# Side-chain swaps in a minibinder against a halobacterial zinc finger protein

The target is the small CPxCG-related zinc finger protein from Halobacteria.

Target sequence: MSCPDCGGEEAVFSVPEPLEEYTPEAALTLALCSNCLRVRPSENPPTEGISGPLAGAIPDGEGGAAVVVLVSLLDSLALNRSAIVDCLEYAERKGVDVQLTLNRLQQEATDPHFDVARRQEQLDSFL

Starting binder and first baseline: STYLVTYTAEIDYVLNGKKKTLILNEQAFIPKERNEQVVEFEKKNNDGETLKVFLYFDLDGKTATVVIDFYDINHPSDIYNAEAIGIVEEQ

Predicted structure:
């Protein structure tokens, strides 16, 4: 699966039901580009698992999927503050270390479309 | 105790192929003890159209980066992003 913006390989995630309202068009599945970290609605089945792009960066399951939803919201930090907090809380309840996950995404992404490190610093004040 | 942040911004953007301008010349009081750094309000652009504006204040000593997200209330799917620099004073 290829990102329409940069051609990078995408991983597909199921959106947890409580977070569906925060996705574009209430999407049930999202594709995350491993190169630029853009997120888009997907028609493809989830590609979760040990192998494939981002396998070492995003935890399996709903907690990791919540980080994918979070990543989709970071372009508009001020507008999406409430949704971002909900995603952070959801991921933490599932045992996911969000800051560690974002660090790993930053390390794996070749050309992220936003400044991951800066957004991570700003998220510390959301808690 | 609060921080007072003063900032200005002149933001050009395009909606439906037409150039628009949002001008912000504002102040915000930011509580030190709260993790609430987002301010939300409505503002009219130079054409009198109503925008919903969201600000996040990223304070660094005597200055702040002001993250600005906004949209026209009649076109809520067209989101615009900008930044400004504010001056921080302790109250």
């Amino acid at each position: 699966m290829s990102c329409p913006d940069c051609g990078g390989e995408e991983a597909v995630f199921s959106v947890p039901e409580p977070l569906e309202e925060y996705t574009p068009e209430a999407a049930l599945t999202l594709a995350l580009c491993s190169n630029c970290l853009r997120v888009r609605p997907s028609e493809n089945p989830p590609t979760e698992g040990i192998s494939g792009p981002l396998a070492g960066a995003i935890p399996d399951g709903e907690g990791g999927a919540a980080v994918v939803v979070l990543v989709s919201l970071l372009d508009s930090l001020a507008l999406n503050r409430s949704a971002i907090v909900d995603c952070l809380e959801y991921a933490e309840r599932k045992g996911v270390d969000v800051q560690l996950t974002l660090n790993r995404l930053q390390q794996e992404a070749t050309d992220p479309h936003f400044d991951v490190a800066r957004r991570q610093e700003q998220l510390d004040s959301f808690l | 105790s609060t921080y007072l942040v003063t900032y200005t911004a002149e933001i050009d953007y395009v909606l439906n192929g037409k150039k628009k301008t949002l001008i912000l010349n504002e102040q915000a009081f930011i509580p030190k003890e709260r993790n609430e750094q987002v301010v939300e309000f409505e503002k009219k652009n130079n054409d009198g159209e109503t925008l919903k504006v969201f600000l996040y204040f990223d304070l660094d000593g005597k200055t702040a980066t002001v993250v600005i997200d906004f949209y026209d209330i009649n076109h809520p799917s067209d989101i615009y992003n900008a930044e400004a620099i504010g001056i921080v004073e302790e109250q």

All structures and binding changes described here are computed predictions, not experimental observations.

## Trial 1: E36D, L55R, D69H

Is the E36D/L55R/D69H variant affinity-enhancing, affinity-reducing or neutral?

Prediction: Strongly affinity-reducing. In the baseline, binder Asp69 hydrogen-bonds to the backbone of target Leu77, Ala78 and Leu79, while binder Glu36 forms a salt bridge with target Arg81. Histidine may fit that backbone poorly, but the variant has no reliable placement.

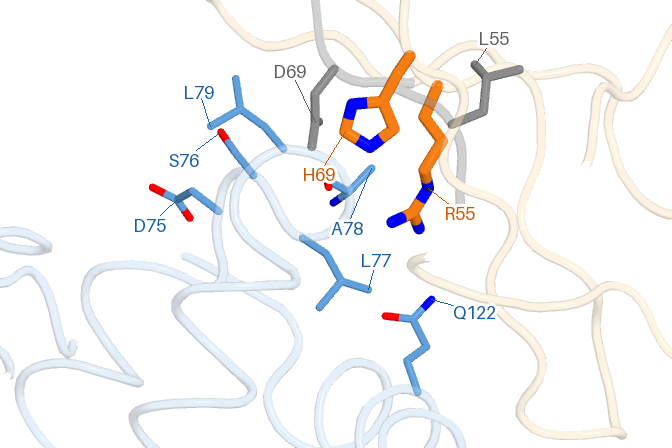
D69H and L55R overlaid on the baseline pose, old side chains gray and new orange, with target Leu77, Ala78 and Leu79 in blue. Dashes in these pictures mark polar contacts in a single prediction; the text goes by what most predictions agree on, which may be fewer bonds.

## Trial 2: E36D, F54K, D69I

Would dropping E36D/F54K/D69I from the panel mean missing a better binder?

Prediction: No, binding declines sharply. The complex is uncertain, but isoleucine cannot make the side-chain hydrogen bonds of binder Asp69, and lysine puts a charge where binder Phe54 covered nonpolar target Ala78 and Leu79.

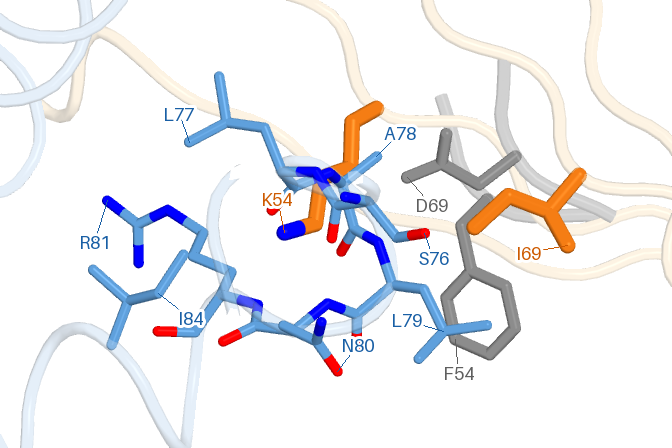
D69I and F54K overlaid on the baseline pose, near target Ala78 and Leu79.

## Trial 3: E36Y, Y71E

Does E36Y/Y71E leave affinity intact?

Prediction: No, affinity drops steeply. The swaps remove the acid paired with target Arg81 and replace a ring against target Leu79 with a charge. Either could hurt, though no convincing complex emerges.

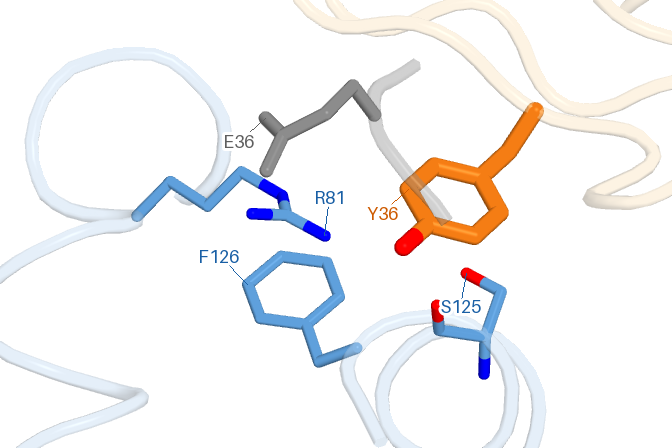
E36Y overlaid on the baseline pose, near target Arg81.

## Trial 4: Y56I, D58E, D69W

Does Y56I/D58E/D69W enhance affinity, reduce it or leave it unchanged?

Prediction: It greatly reduces affinity. Binder Tyr56 hydrogen-bonds to target Gln122 and Ser125, which an isoleucine side chain cannot do. Tryptophan may also crowd the target loop, although the variant's position is unresolved.

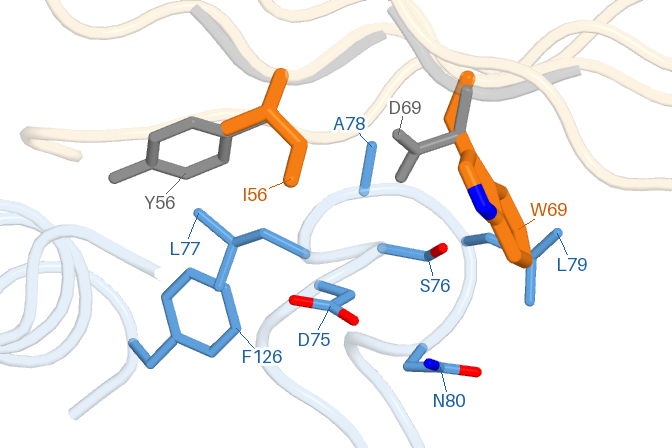
D69W and Y56I overlaid on the baseline pose, near target Leu77, Ala78 and Phe126.

## Trial 5: E36K, I79R

If I set E36K/I79R aside, do I miss a better binder?

Prediction: No, binding declines. Binder Arg79 still rests against target Leu79, but binder Lys36 loses the salt bridge to target Arg81 and may repel it. Several hydrogen bonds also rearrange elsewhere.

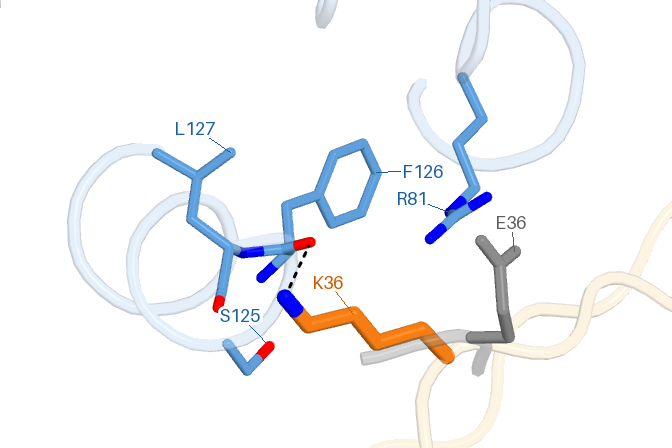
E36K with target Arg81 and Ser125.

## Trial 6: I79S, N81H

Is affinity preserved with I79S/N81H?

Prediction: No, it falls sharply. In the baseline, binder Ile79 lies against target Leu79, and binder Asn81 hydrogen-bonds to target Ser76. Serine offers less nonpolar surface and histidine changes the bonding geometry, but the modelled complex is too uncertain to confirm either cause.

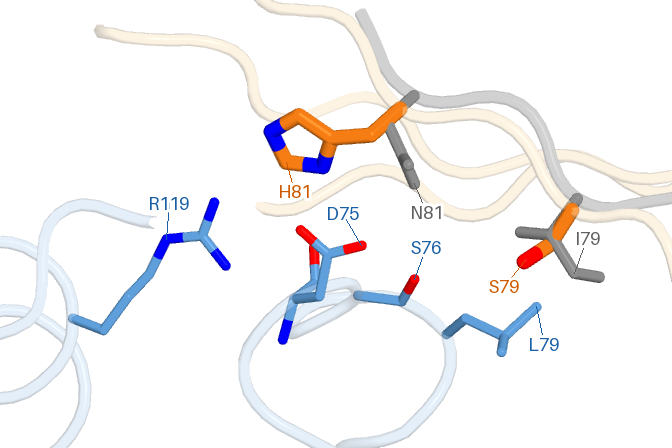
N81H and I79S with target Ser76 and Leu79.

## Trial 7: E36G, Y56L

How would you classify E36G/Y56L: affinity-enhancing, affinity-reducing or neutral?

Prediction: Strongly affinity-enhancing, and both swaps enter the baseline. Binder Gly36 trades the salt bridge for a backbone hydrogen bond to target Arg81. Binder Leu56 gives up tyrosine's hydrogen bonds but nestles among target Leu77, Ala78, Arg81 and Phe126, while binder Asp58 gains a hydrogen bond to target Ser125. Leucine may suit this largely nonpolar patch better, though neither swap is tested alone.

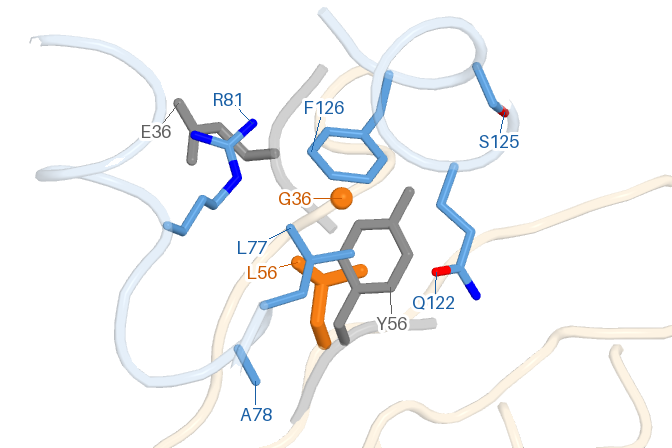
Y56L and E36G with target Leu77, Ala78, Arg81 and Phe126.

## Trial 8: L55Y, E83Q

Would leaving out L55Y/E83Q cost me a better binder?

Prediction: No, binding weakens greatly. Binder Glu83 forms salt bridges with target Arg118 and Arg119 and hydrogen-bonds to Gln122, whereas glutamine manages only a hydrogen bond to Arg118. Binder position 55 stays peripheral, so the lost charge is the likelier cause.

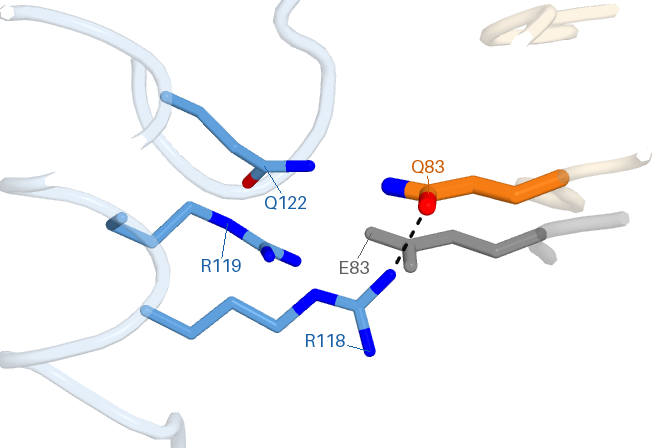
E83Q with target Arg118, Arg119 and Gln122.

## Trial 9: N35Y, D69N, Y71E

Does N35Y/D69N/Y71E leave affinity intact?

Prediction: No, affinity drops substantially. Binder Asn69 keeps aspartate's bonds to the target backbone, and binder positions 35 and 71 only graze the target before and after. Binder Asn81 loses a hydrogen bond to the backbone of target Asp75, but the contacts hardly explain so large a loss.

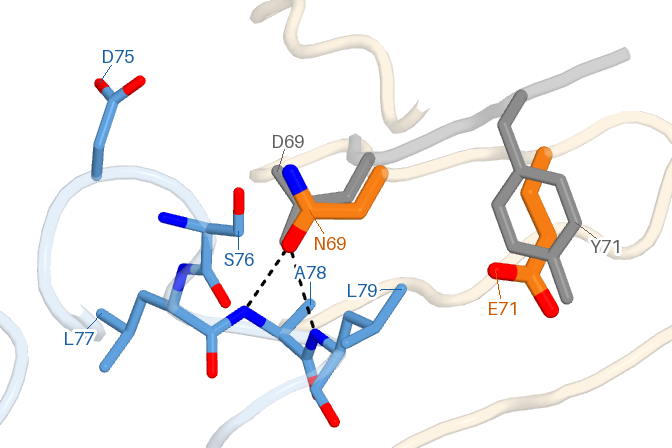
D69N and Y71E with target Asp75 through Leu79.

## Trial 10: L55A, L56F

Is L55A/L56F affinity-enhancing, affinity-reducing or neutral?

Prediction: Roughly neutral, so the baseline stays. Like leucine, binder Phe56 contacts target Leu77, Ala78 and Phe126, while exchanging Arg81 for Gln122. This patch seems to accept either hydrophobic side chain.

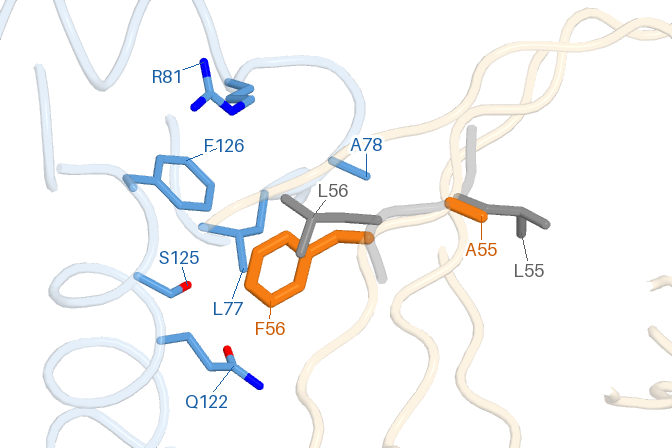
L56F and L55A with target Leu77, Ala78 and Phe126.

## Trial 11: L56Y, D69L

Would dropping L56Y/D69L mean missing a better binder?

Prediction: No, binding declines steeply, with no dependable bound arrangement. Binder position 56 reverts to tyrosine, and binder Leu69, though shaped much like aspartate, lacks the polar atoms that the target backbone probably needs.

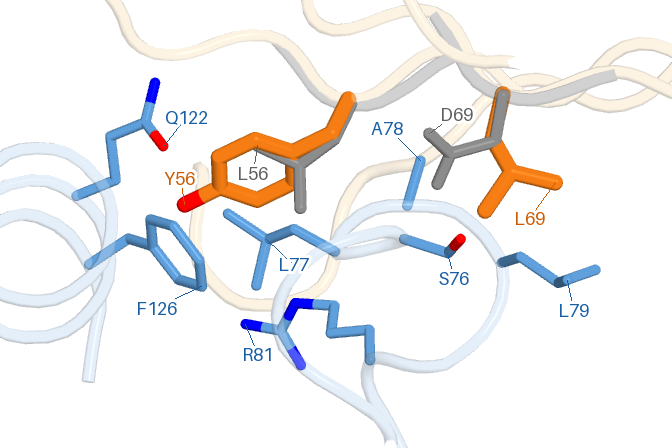
D69L and L56Y overlaid on the baseline pose, near target Leu77, Leu79 and Phe126.

## Trial 12: G36E, D69L

Does affinity hold steady with G36E/D69L?

Prediction: No, it drops heavily. Restoring binder Glu36 could renew the salt bridge to target Arg81, but binder Leu69 again offers the target backbone no side-chain hydrogen bonds. How this variant would sit is unclear.

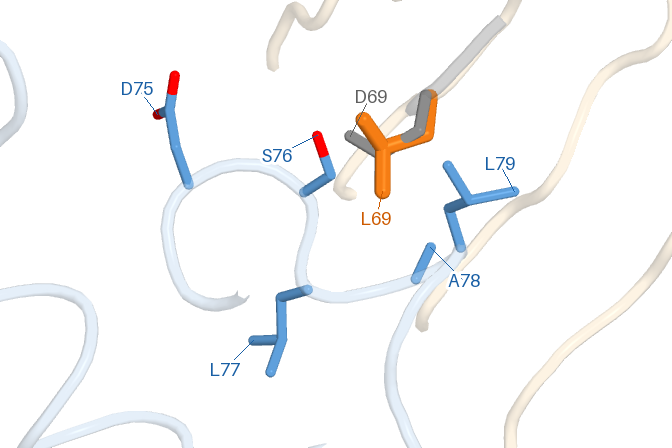
D69L overlaid on the baseline pose, near target Asp75 through Leu79.

## Trial 13: D69E, I87E

Does D69E/I87E raise affinity, lower it or make no difference?

Prediction: It lowers affinity greatly. Binder Ile87 has no lasting target contact, which points toward binder Glu69, perhaps too long despite keeping the charge. Without a trustworthy complex, an effect of I87E on the fold also remains possible.

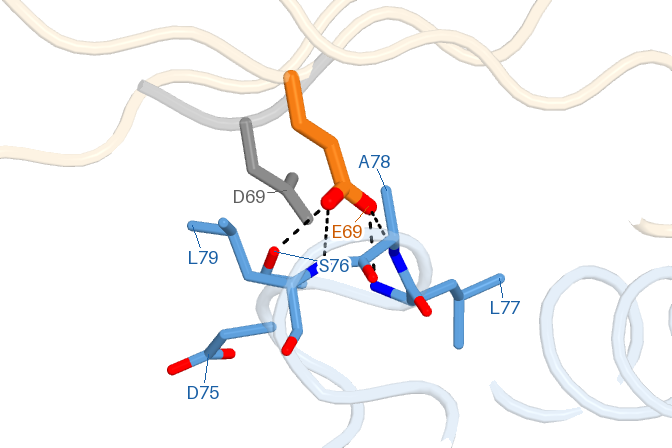
D69E with target Asp75 through Leu79.

## Trial 14: F54L, I79Y, E83S

If I skip F54L/I79Y/E83S, do I overlook a better binder?

Prediction: No, binding is far weaker. Two swaps reshape the binder's cover over target Leu79, and the third removes the charge facing target Arg118 and Arg119. The geometry is uncertain, and their effects cannot be separated.

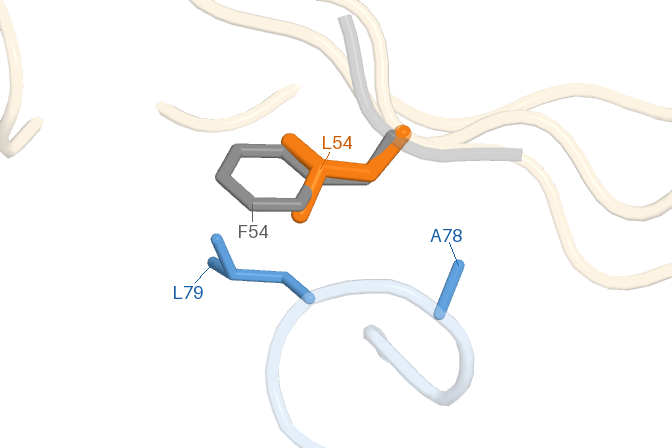
F54L overlaid on the baseline pose, near target Ala78 and Leu79.

## Trial 15: T65Q, E83Q

Does T65Q/E83Q leave affinity intact?

Prediction: No, affinity falls sharply. Binder position 65 remains marginal, while binder Gln83 loses glutamate's salt bridges and all steady target contact. This again suggests that the target's arginine pair favors an acid.

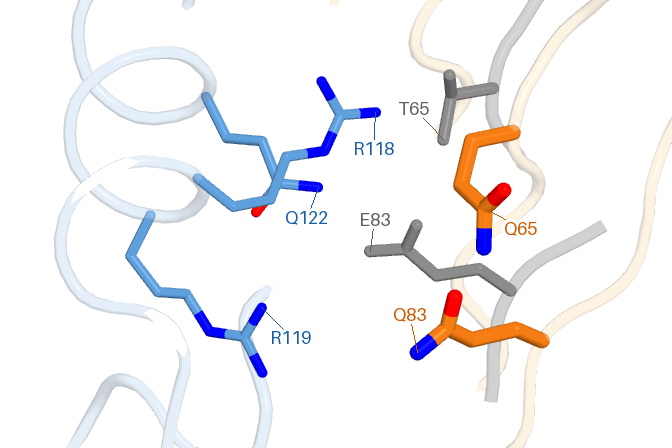
E83Q and T65Q with target Arg118, Arg119 and Gln122.

## Trial 16: V38D, D69Y, E83G

Is V38D/D69Y/E83G affinity-enhancing, affinity-reducing or neutral?

Prediction: Strongly affinity-reducing, with no credible placement. Binder Val38, which lies against target Ala78 and Arg81, becomes charged, while the acids holding the target loop and arginine pair disappear. Any of these could contribute.

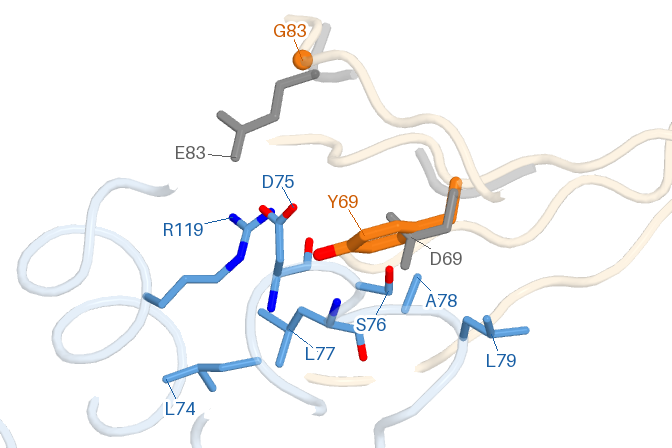
D69Y and E83G overlaid on the baseline pose, near target Leu77, Leu79 and Arg119.

## Trial 17: F54A, T65V, E83A

Would cutting F54A/T65V/E83A from the panel lose a better binder?

Prediction: No, binding declines greatly. Binder Ala54 still touches target Ala78 and Leu79, though alanine offers less surface than phenylalanine, and binder Ala83 loses the salt bridges. Both changes plausibly matter.

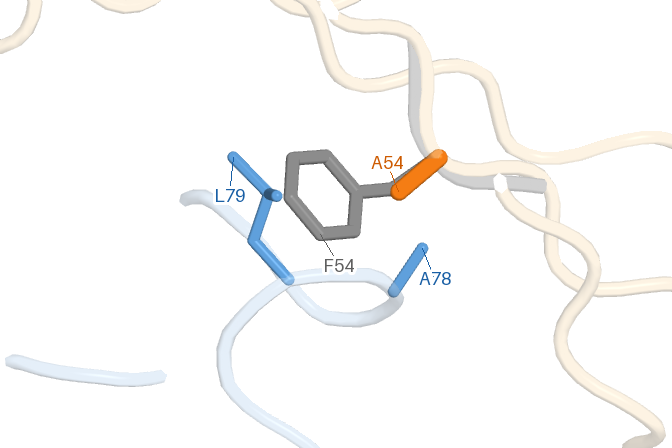
F54A with target Ala78 and Leu79.

## Trial 18: D58L, D69N, Y71F

Does D58L/D69N/Y71F leave affinity unchanged?

Prediction: No, affinity increases greatly, and all three swaps join the baseline. Binder Leu58 exchanges a hydrogen bond to target Ser125 for packing against Gln122 and Phe126. Binder Asn69 preserves the backbone bonds, and binder Phe71 only brushes target Leu79. Binder Asn81 gives up target Ser76 and gains hydrogen bonds to Asp75 and Arg119. Added nonpolar contact is a plausible cause, but no variant isolates it.

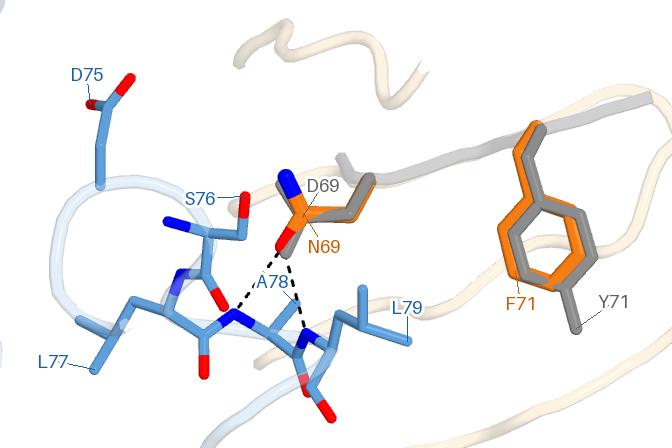
D69N and Y71F with target Asp75 through Leu79.

## Trial 19: N35T, V38W, E83Q

How does N35T/V38W/E83Q rate: affinity-enhancing, affinity-reducing or neutral?

Prediction: Strongly affinity-reducing. Threonine may lose binder Asn35's hydrogen bond to the backbone of target Ser125, tryptophan may crowd target Arg81, and glutamine cannot form salt bridges. No well-defined complex distinguishes these possibilities.

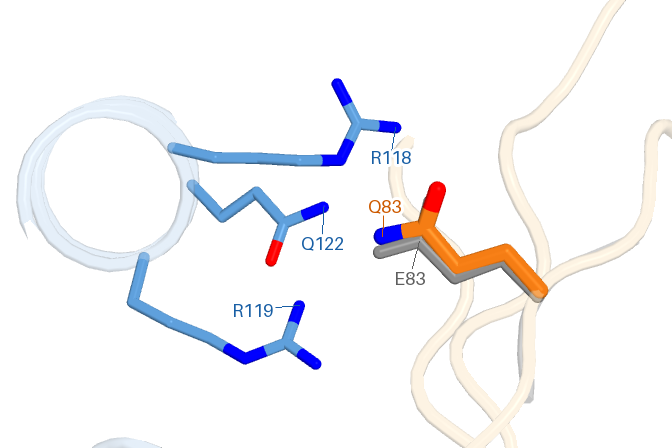
E83Q overlaid on the baseline pose, near target Arg118, Arg119 and Gln122.

## What does this target want from a binder?

The best design overall comes from trial 18 and carries E36G, Y56L, D58L, D69N and Y71F. It is predicted to bind far better than the start.

Its sequence: STYLVTYTAEIDYVLNGKKKTLILNEQAFIPKERNGQVVEFEKKNNDGETLKVFLLFLLDGKTATVVINFFDINHPSDIYNAEAIGIVEEQ

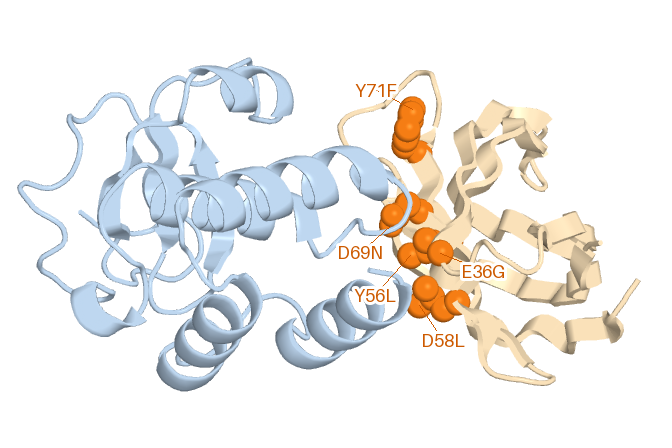
The whole final complex, target pale blue and binder pale orange, with side chains that differ from the start as orange spheres.

The predictions favor a short polar side chain, aspartate or asparagine, at binder position 69 to hydrogen-bond with the backbone of target Leu77, Ala78 and Leu79. They also favor glutamate at binder position 83, opposite target Arg118 and Arg119.

Hydrophobic packing accompanies these anchors. Binder Phe54 and Ile79 cover target Leu79, leucine or phenylalanine at binder position 56 meets target Leu77, Ala78 and Phe126, and binder Leu58 lies against target Gln122 and Phe126. Small binder residues Gly36 and Val38 accommodate target Arg81, while binder Asn35 and Asn81 add hydrogen bonds.

The predictions argue against longer, aromatic or nonpolar side chains at binder position 69, losing the charge at 83, and placing charges around target Leu79. Because every trial combines swaps, these preferences are inferences, best supported at binder positions 69 and 83.